The target is a DUF4258 domain-containing protein from Anaerovibrio, possibly one domain of a longer chain. Its binding site combines a helical stretch rich in basic residues with strands bearing aliphatic and aromatic side chains and loops carrying both charges. The binder is a nanobody.

Target sequence: MDIEHIKQRCRDGLIAMSLHVEKRMVDRQITRKEIVEVILQGEIIEEYPNDWPHPSCLIFGCTINGRYLHVVVAIEPLLLRLVTVYEPDPEIFPDMKHRRKE

Starting nanobody: QVQLVESGGGLVQAGGSLRLSCAASRRSDRISGMAWFRQAPGKEREFVAKIDFGDSSTTYGDSVKGRFTISRDKGKNTVYLQMDSLKPEDTAVYYCAALKKPNDSYDYKDFDYWGQGTQVTVSS

Here is the predicted structure of the unmutated complex.
Amino acid sequence: MDIEHIKQRCRDGLIAMSLHVEKRMVDRQITRKEIVEVILQGEIIEEYPNDWPHPSCLIFGCTINGRYLHVVVAIEPLLLRLVTVYEPDPEIFPDMKHRRKE
Amino acid sequence: QVQLVESGGGLVQAGGSLRLSCAASRRSDRISGMAWFRQAPGKEREFVAKIDFGDSSTTYGDSVKGRFTISRDKGKNTVYLQMDSLKPEDTAVYYCAALKKPNDSYDYKDFDYWGQGTQVTVSS
Repeated sequence: MDIEHIKQRCRDGLIAMSLHVEKRMVDRQITRKEIVEVILQGEIIEEYPNDWPHPSCLIFGCTINGRYLHVVVAIEPLLLRLVTVYEPDPEIFPDMKHRRKE
Repeated sequence: QVQLVESGGGLVQAGGSLRLSCAASRRSDRISGMAWFRQAPGKEREFVAKIDFGDSSTTYGDSVKGRFTISRDKGKNTVYLQMDSLKPEDTAVYYCAALKKPNDSYDYKDFDYWGQGTQVTVSS
């Protein structure tokens, strides 16, 4: 997957999310603005090329205010589909990016 | 392939409690979350509870909120379902399920790995 194509779709405002995902964003206190910030400055840290119906990836990045997020997007023909977003638990991800072993 | 093993099912009177366990039976590739589903005879498989391994958040089905609690052993692929104030309507086969990637879905079709199930029977 090409992170620069993902960022371009994000700049073009081509990000879709379901009502279910929007409710989870509210529960996690994460805004659409923060998701955009993370994607535009982020990097792919995991790929799921065999996902159905479309391939997806996990993007790691930081908001302008210093908040680290994990964003999973599916790559649809015309847009990005937000699968989930959360702030990684530092007990699980000490550097916000790599899972603690053990 | 990941194998999930449930335990803790059984017969209990209404108002009672049970604790279910689910563990991966061998080291696996990444697991990003685990959940419980249940299925009563003649009914569709129903979401019960989920814990996301990325941020440790938990989610519950409406019919079990306030009575059931999902938890995880820190850093392990083992989860528990504490079931309190059990009702005859909770009688079902309870299935453990797991996700490879982080996913907000409650649809059983989106889960990658499944256990064989454990019977819970709540008598009136």

Numbering runs sequentially along each chain and follows no antibody scheme. The target's helical stretch presents H20, R24 and R28; its strands present E46, Y48, V72, V83, T84 and Y86; its loops add D51, D89 and R99. All structures and outcomes here are computed, not measured, with each effect coming from a comparison of predicted interfaces. Each round alters the baseline, the best design so far, and substitutions are discarded unless stated otherwise.

## Round 1: position 57

S to Q at position 57, in CDR2, is predicted to weaken binding. The serine hydrogen-bonds to target R24 and R28, whereas glutamine finds no lasting partner. Both are polar, so the likely difficulty is reach: the longer side chain may overshoot the arginines.

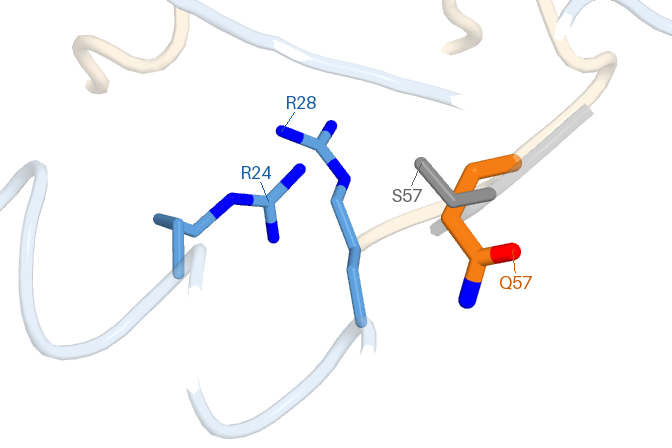
S to Q at position 57, with the old side chain in gray, the new one in orange, and target R24 and R28 in blue. Each close-up shows one of several predicted models, with close polar atoms joined by dashes; the text goes by what most predictions agree on, which may be fewer bonds.

## Round 2: position 55

Predicted binding weakens sharply with D to L at position 55, in CDR2. The aspartate forms a salt bridge with target R28 and rests against target Y86. Leucine has a similar shape but no charge, so losing the bridge is a plausible cause, although this complex is modelled too uncertainly to read its contacts.

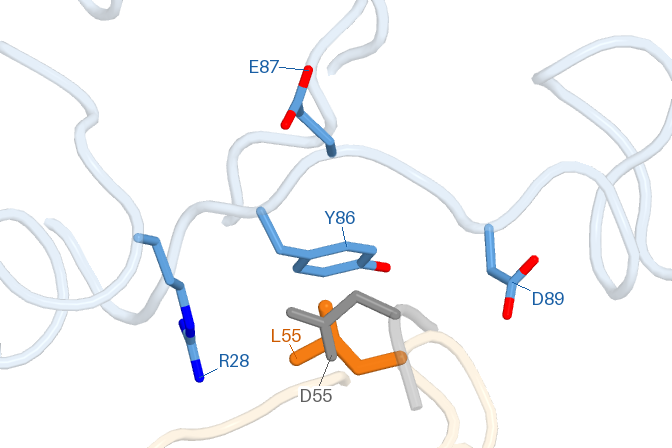
D to L at position 55, beside target R28, Y86, E87 and D89.

## Round 3: positions 54 and 106

Together, G to S at position 54 in CDR2 and Y to S at position 106 in CDR3 are predicted to weaken binding greatly. Binder S54 keeps glycine's backbone hydrogen bond to target D89 and adds packing and a hydrogen bond with target Y86. Binder S106 only grazes target H20, against which the tyrosine lay. Either substitution could be responsible, and the added contacts do not rescue the pair.

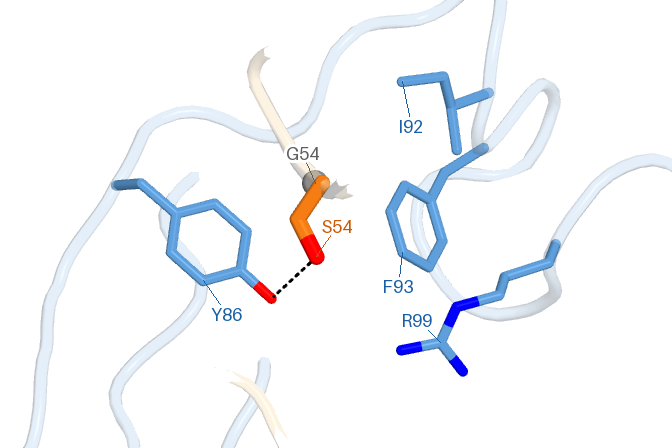
G to S at position 54, with target Y86, I92, F93 and R99.

## Round 4: position 106

Y to V at position 106 is predicted to strengthen binding, and it enters the baseline. Valine preserves the packing against target H20, while binder D104 gains a backbone hydrogen bond to the backbone of target V83. A compact, branched side chain may cover the histidine while letting CDR3 settle against the strand.

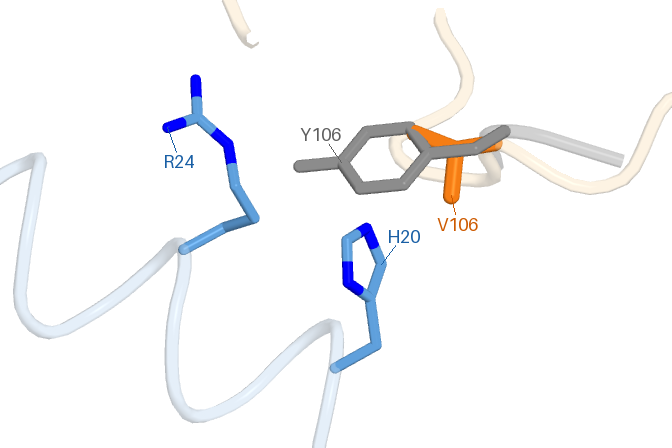
Y to V at position 106, near target H20 and R24.

## Round 5: positions 103 and 106

Two CDR3 substitutions, N to V at position 103 and V to L at position 106, weaken predicted binding by a wide margin. Binder V103 lies against target V83 as the asparagine did, but leucine loses the contact with target H20. In CDR2, D52 loses its bridge to target R28, and S57 loses both hydrogen bonds. Hydrophobicity alone seems insufficient to keep the H20 contact, though the two substitutions' effects cannot be separated.

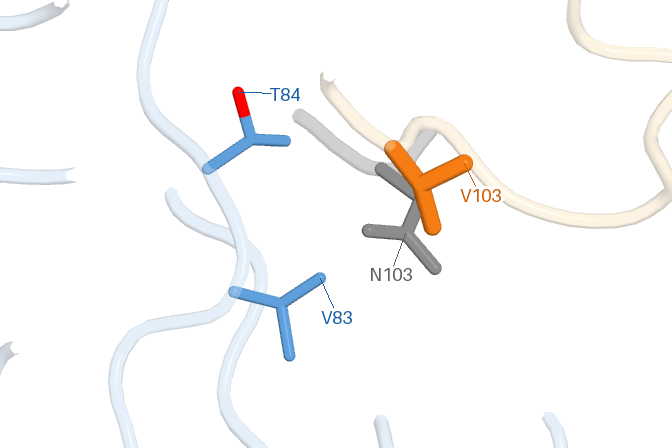
N to V at position 103, beside target V83 and T84.

## Round 6: position 54

G to D at position 54 is expected to weaken binding severely. The backbone bond to target D89 survives, and the aspartate adds packing with target Y86 and F93 and a salt bridge to target R99. Binder K101 loses a hydrogen bond to target S56, but the contacts hardly explain so large a drop. Both designs that replace this glycine fare badly, suggesting that the loop needs its small size or backbone freedom.

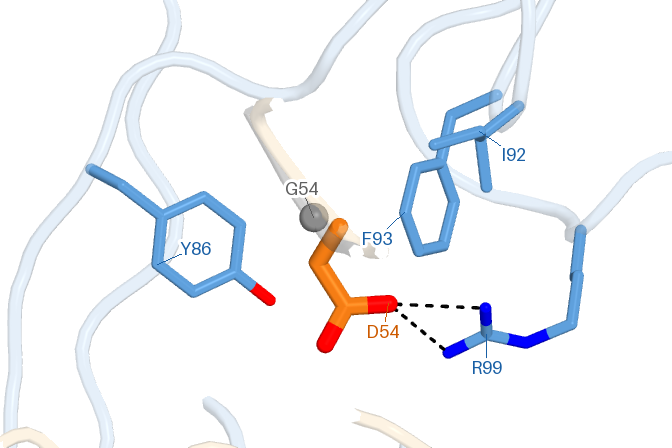
G to D at position 54, with target Y86, I92, F93 and R99.

## Round 7: position 104

With D to V at position 104, in CDR3, binding is predicted to weaken. The aspartate residue makes a salt bridge to target R28 and hydrogen bonds to target H20, V83 and T84, the first two through its backbone. Valine merely rests against target H20 and R24, and binder D52, S57 and K101 each lose a polar contact. The carboxylate probably helps hold the loop between helix and strand.

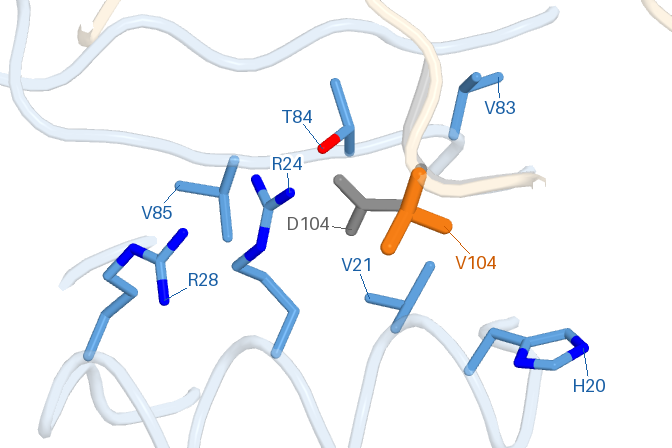
D to V at position 104, among target H20, R24, R28, V83 and T84.

## Round 8: positions 99 and 103

Combining L to R at position 99 with N to D at position 103, both in CDR3, is predicted to weaken binding. Binder position 99 has no persistent target contact before or after, and position 103 stays against target V83. Elsewhere, both contacts described in round 4 disappear, and binder K50 comes near the like-charged target R24. The effect appears indirect, perhaps a shift in the loop, and cannot be assigned to one substitution.

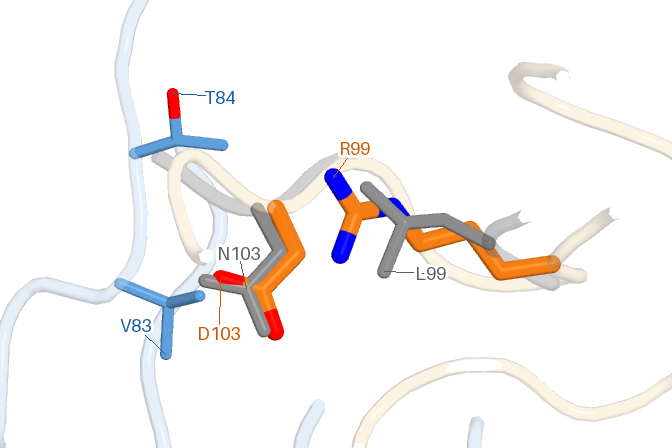
N to D at position 103 and L to R at position 99, with target V83 and T84.

## Round 9: positions 30 and 105

Much weaker binding is predicted for R to E at position 30 in CDR1, paired with S to Q at position 105 in CDR3. The arginine bridges to target E46 despite lying near the positive target R99; glutamate engages neither. Glutamine loses serine's faint contact with target H20, and binder D104 loses its backbone bond to target V83. The broken salt bridge may contribute, but it is not tested alone.

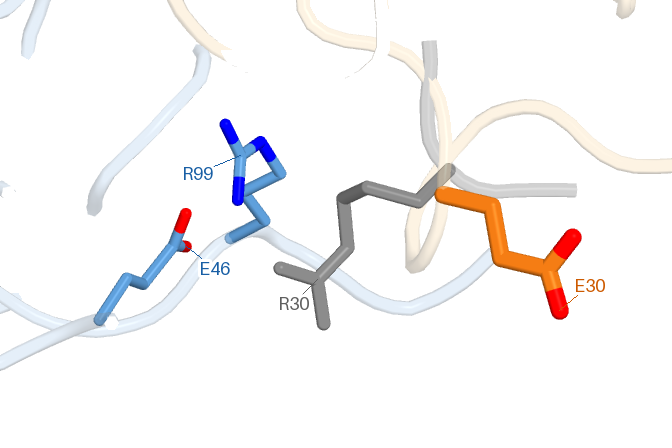
R to E at position 30, near target E46 and R99.

## Round 10: positions 29 and 103

Stronger binding is predicted for D to E at position 29 in CDR1, paired with N to D at position 103, and both join the baseline. Neither acid at position 29 holds a target contact, and position 103 still rests on target V83, so the contacts leave the gain unexplained. Binder D103 also appears in round 8 with the opposite outcome, a reminder that a pair's result does not describe each member.

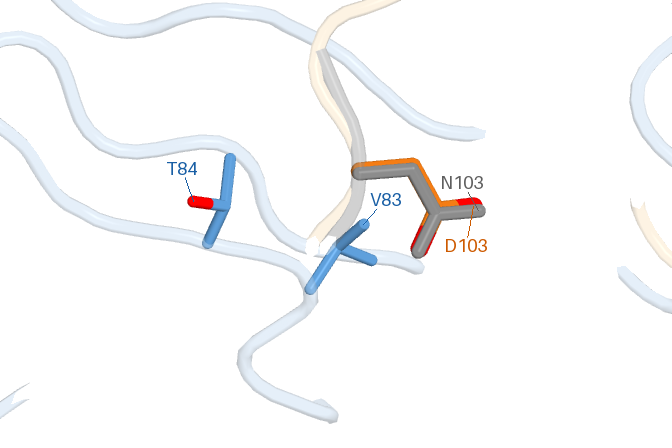
N to D at position 103, beside target V83 and T84.

## Round 11: position 59

T to E at position 59, in CDR2, is predicted to strengthen binding and is carried forward. Threonine scarcely reaches target R24. Glutamate lies along that arginine, forms a salt bridge with it and hydrogen-bonds to target H20, so both its length and its charge seem suited to the basic helix. Farther away, target R99 gains a hydrogen bond with the backbone of binder I31, though it also comes near the positive framework residue R72.

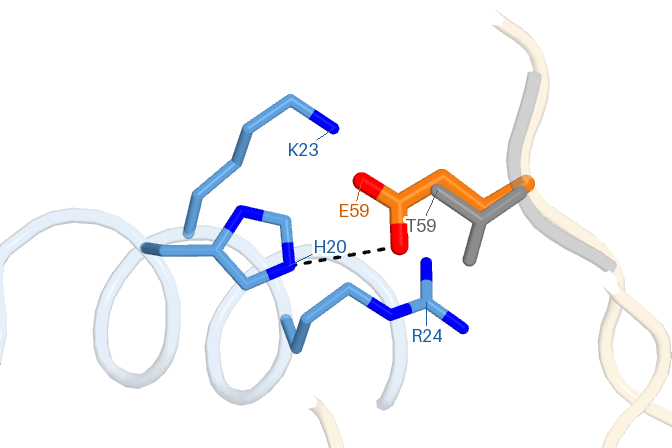
T to E at position 59, with target H20, K23 and R24.

## Round 12: position 102

In CDR3, P to V at position 102 weakens predicted binding markedly. Proline sits against target V72 and Y86; valine keeps Y86 but trades V72 for T84, and binder I31 loses its bond to target R99. Proline's ring probably supplies a close fit and a backbone constraint that valine cannot reproduce.

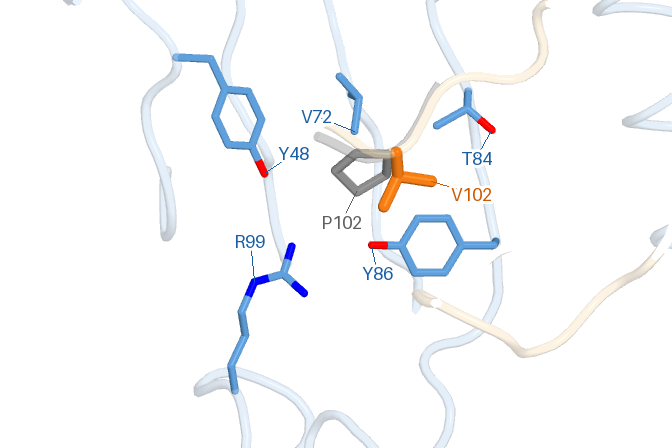
P to V at position 102, among target Y48, V72, T84, Y86 and R99.

## Round 13: position 101

K to R at position 101, in CDR3, leaves predicted binding essentially unchanged, so the baseline keeps lysine. Both residues lie against target Y48 and form a salt bridge with target D51. Arginine adds contact with target V83 and a hydrogen bond to target S56 without evident benefit, suggesting that a long, positive side chain already does the job.

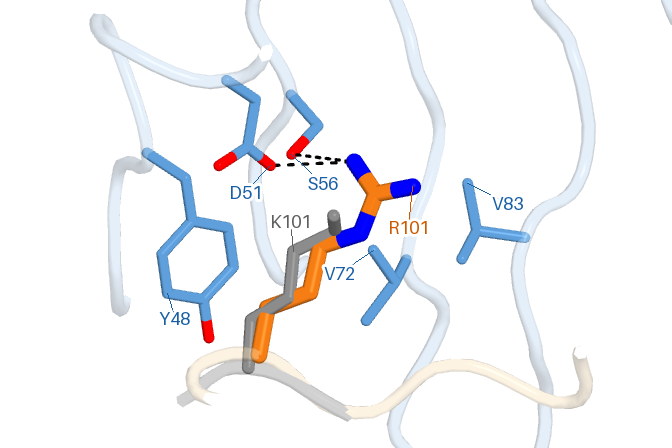
K to R at position 101, with target Y48, D51, S56, V72 and V83.

## Round 14: position 52

D to R at position 52, in CDR2, is predicted to weaken binding greatly. The aspartate bridges to both target R24 and R28, whereas arginine places a positive charge beside R28. It picks up contacts with target T84 and Y86, but binder D55, S56 and S57 each lose a polar interaction. Repulsion and added bulk probably disturb the whole loop.

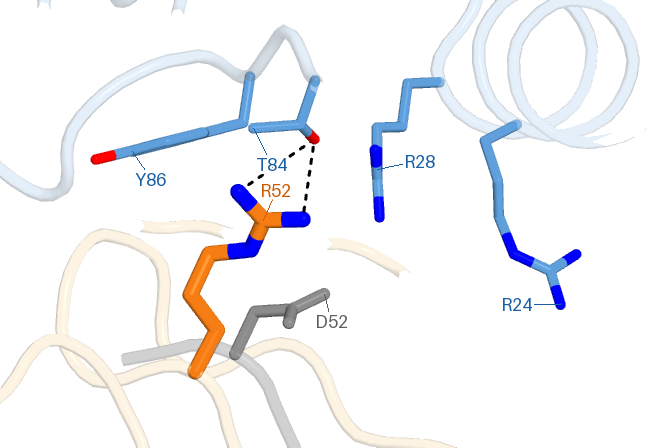
D to R at position 52, beside target R24, R28, T84 and Y86.

## Round 15: positions 28 and 104

Modelled binding becomes far weaker with S to G at position 28 in CDR1 and D to W at position 104. Binder position 28 has no stable target contact in either form. Tryptophan spreads across target V21, R24, M25, R28, T84 and V85, but lacks the aspartate's salt bridge to R28 and backbone bond to V83. Binder D52 also loses its bridge to target R28. Although the glycine may contribute, the result agrees with round 7 in suggesting that packing cannot replace this acid.

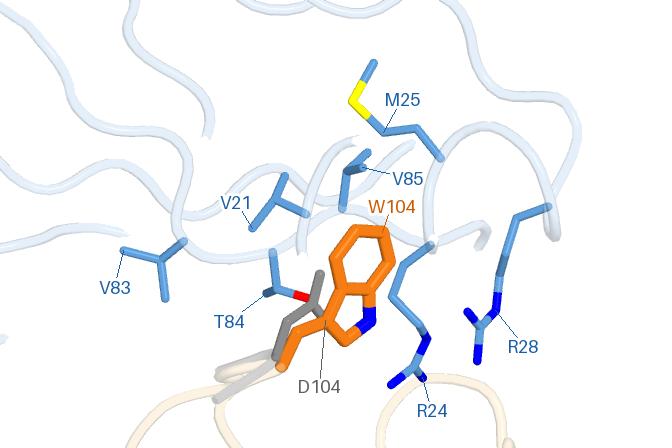
D to W at position 104, among target V21, R24, M25, R28, T84 and V85.

## Round 16: positions 30 and 55

R to K at position 30 together with D to M at position 55 is predicted to weaken binding substantially. Lysine still touches target E46, and methionine touches target R28 and Y86, but both original salt bridges vanish. Binder D52 also loses its bridges to target R24 and R28. Neither substitution is isolated, though round 2 likewise points to a need for charge at position 55.

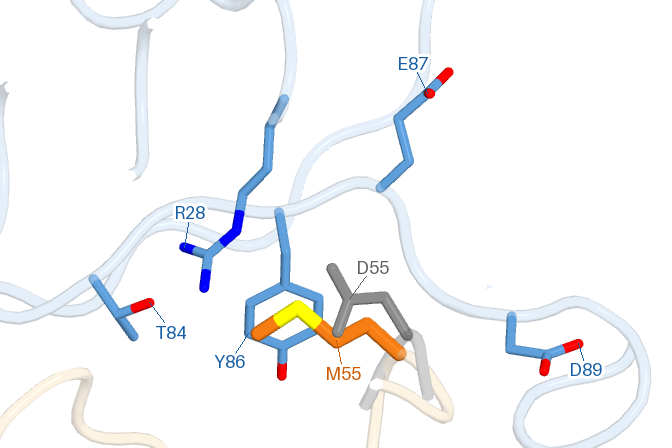
D to M at position 55, with target R28, T84, Y86, E87 and D89.

## The final design and what the target favors

The best design is the baseline set in round 11, which is predicted to bind far more strongly than the starting nanobody. It carries D to E at position 29, T to E at position 59, N to D at position 103 and Y to V at position 106, and its interface is modelled with confidence.

Final nanobody: QVQLVESGGGLVQAGGSLRLSCAASRRSERISGMAWFRQAPGKEREFVAKIDFGDSSTEYGDSVKGRFTISRDKGKNTVYLQMDSLKPEDTAVYYCAALKKPDDSVDYKDFDYWGQGTQVTVSS

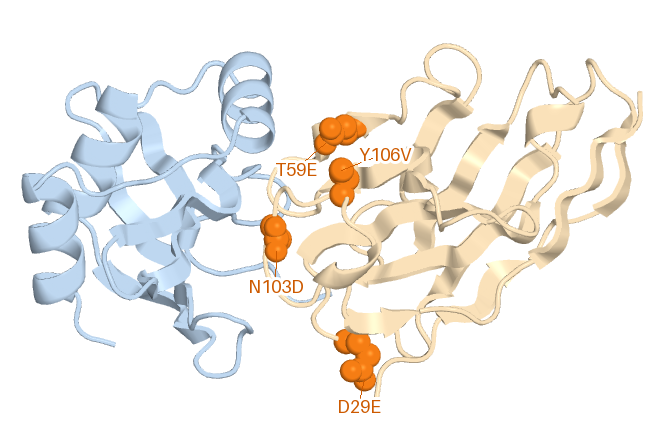
The final complex, with the target in pale blue, the binder in pale orange and side chains that differ from the start as orange spheres.

Above all, the predictions favor acidic binder residues around target R24 and R28: aspartates at positions 52, 55 and 104 and a longer glutamate at 59, supported by a short serine at 57. Toward the target's own acids the preference reverses, with arginine at 30 facing target E46 and either lysine or arginine at 101 facing target D51. For shape, they favor glycine at 54, proline at 102 against target V72 and Y86, and a compact valine at 106 against target H20. Binder E29 and D103 are supported only as a pair.

The predictions argue against exchanging the central acids for hydrophobic or positive residues, lengthening serine 57 to glutamine, or replacing glycine 54 or proline 102. Extra contacts count for little when they come at the expense of the charged network or, apparently, the loop shapes that position it.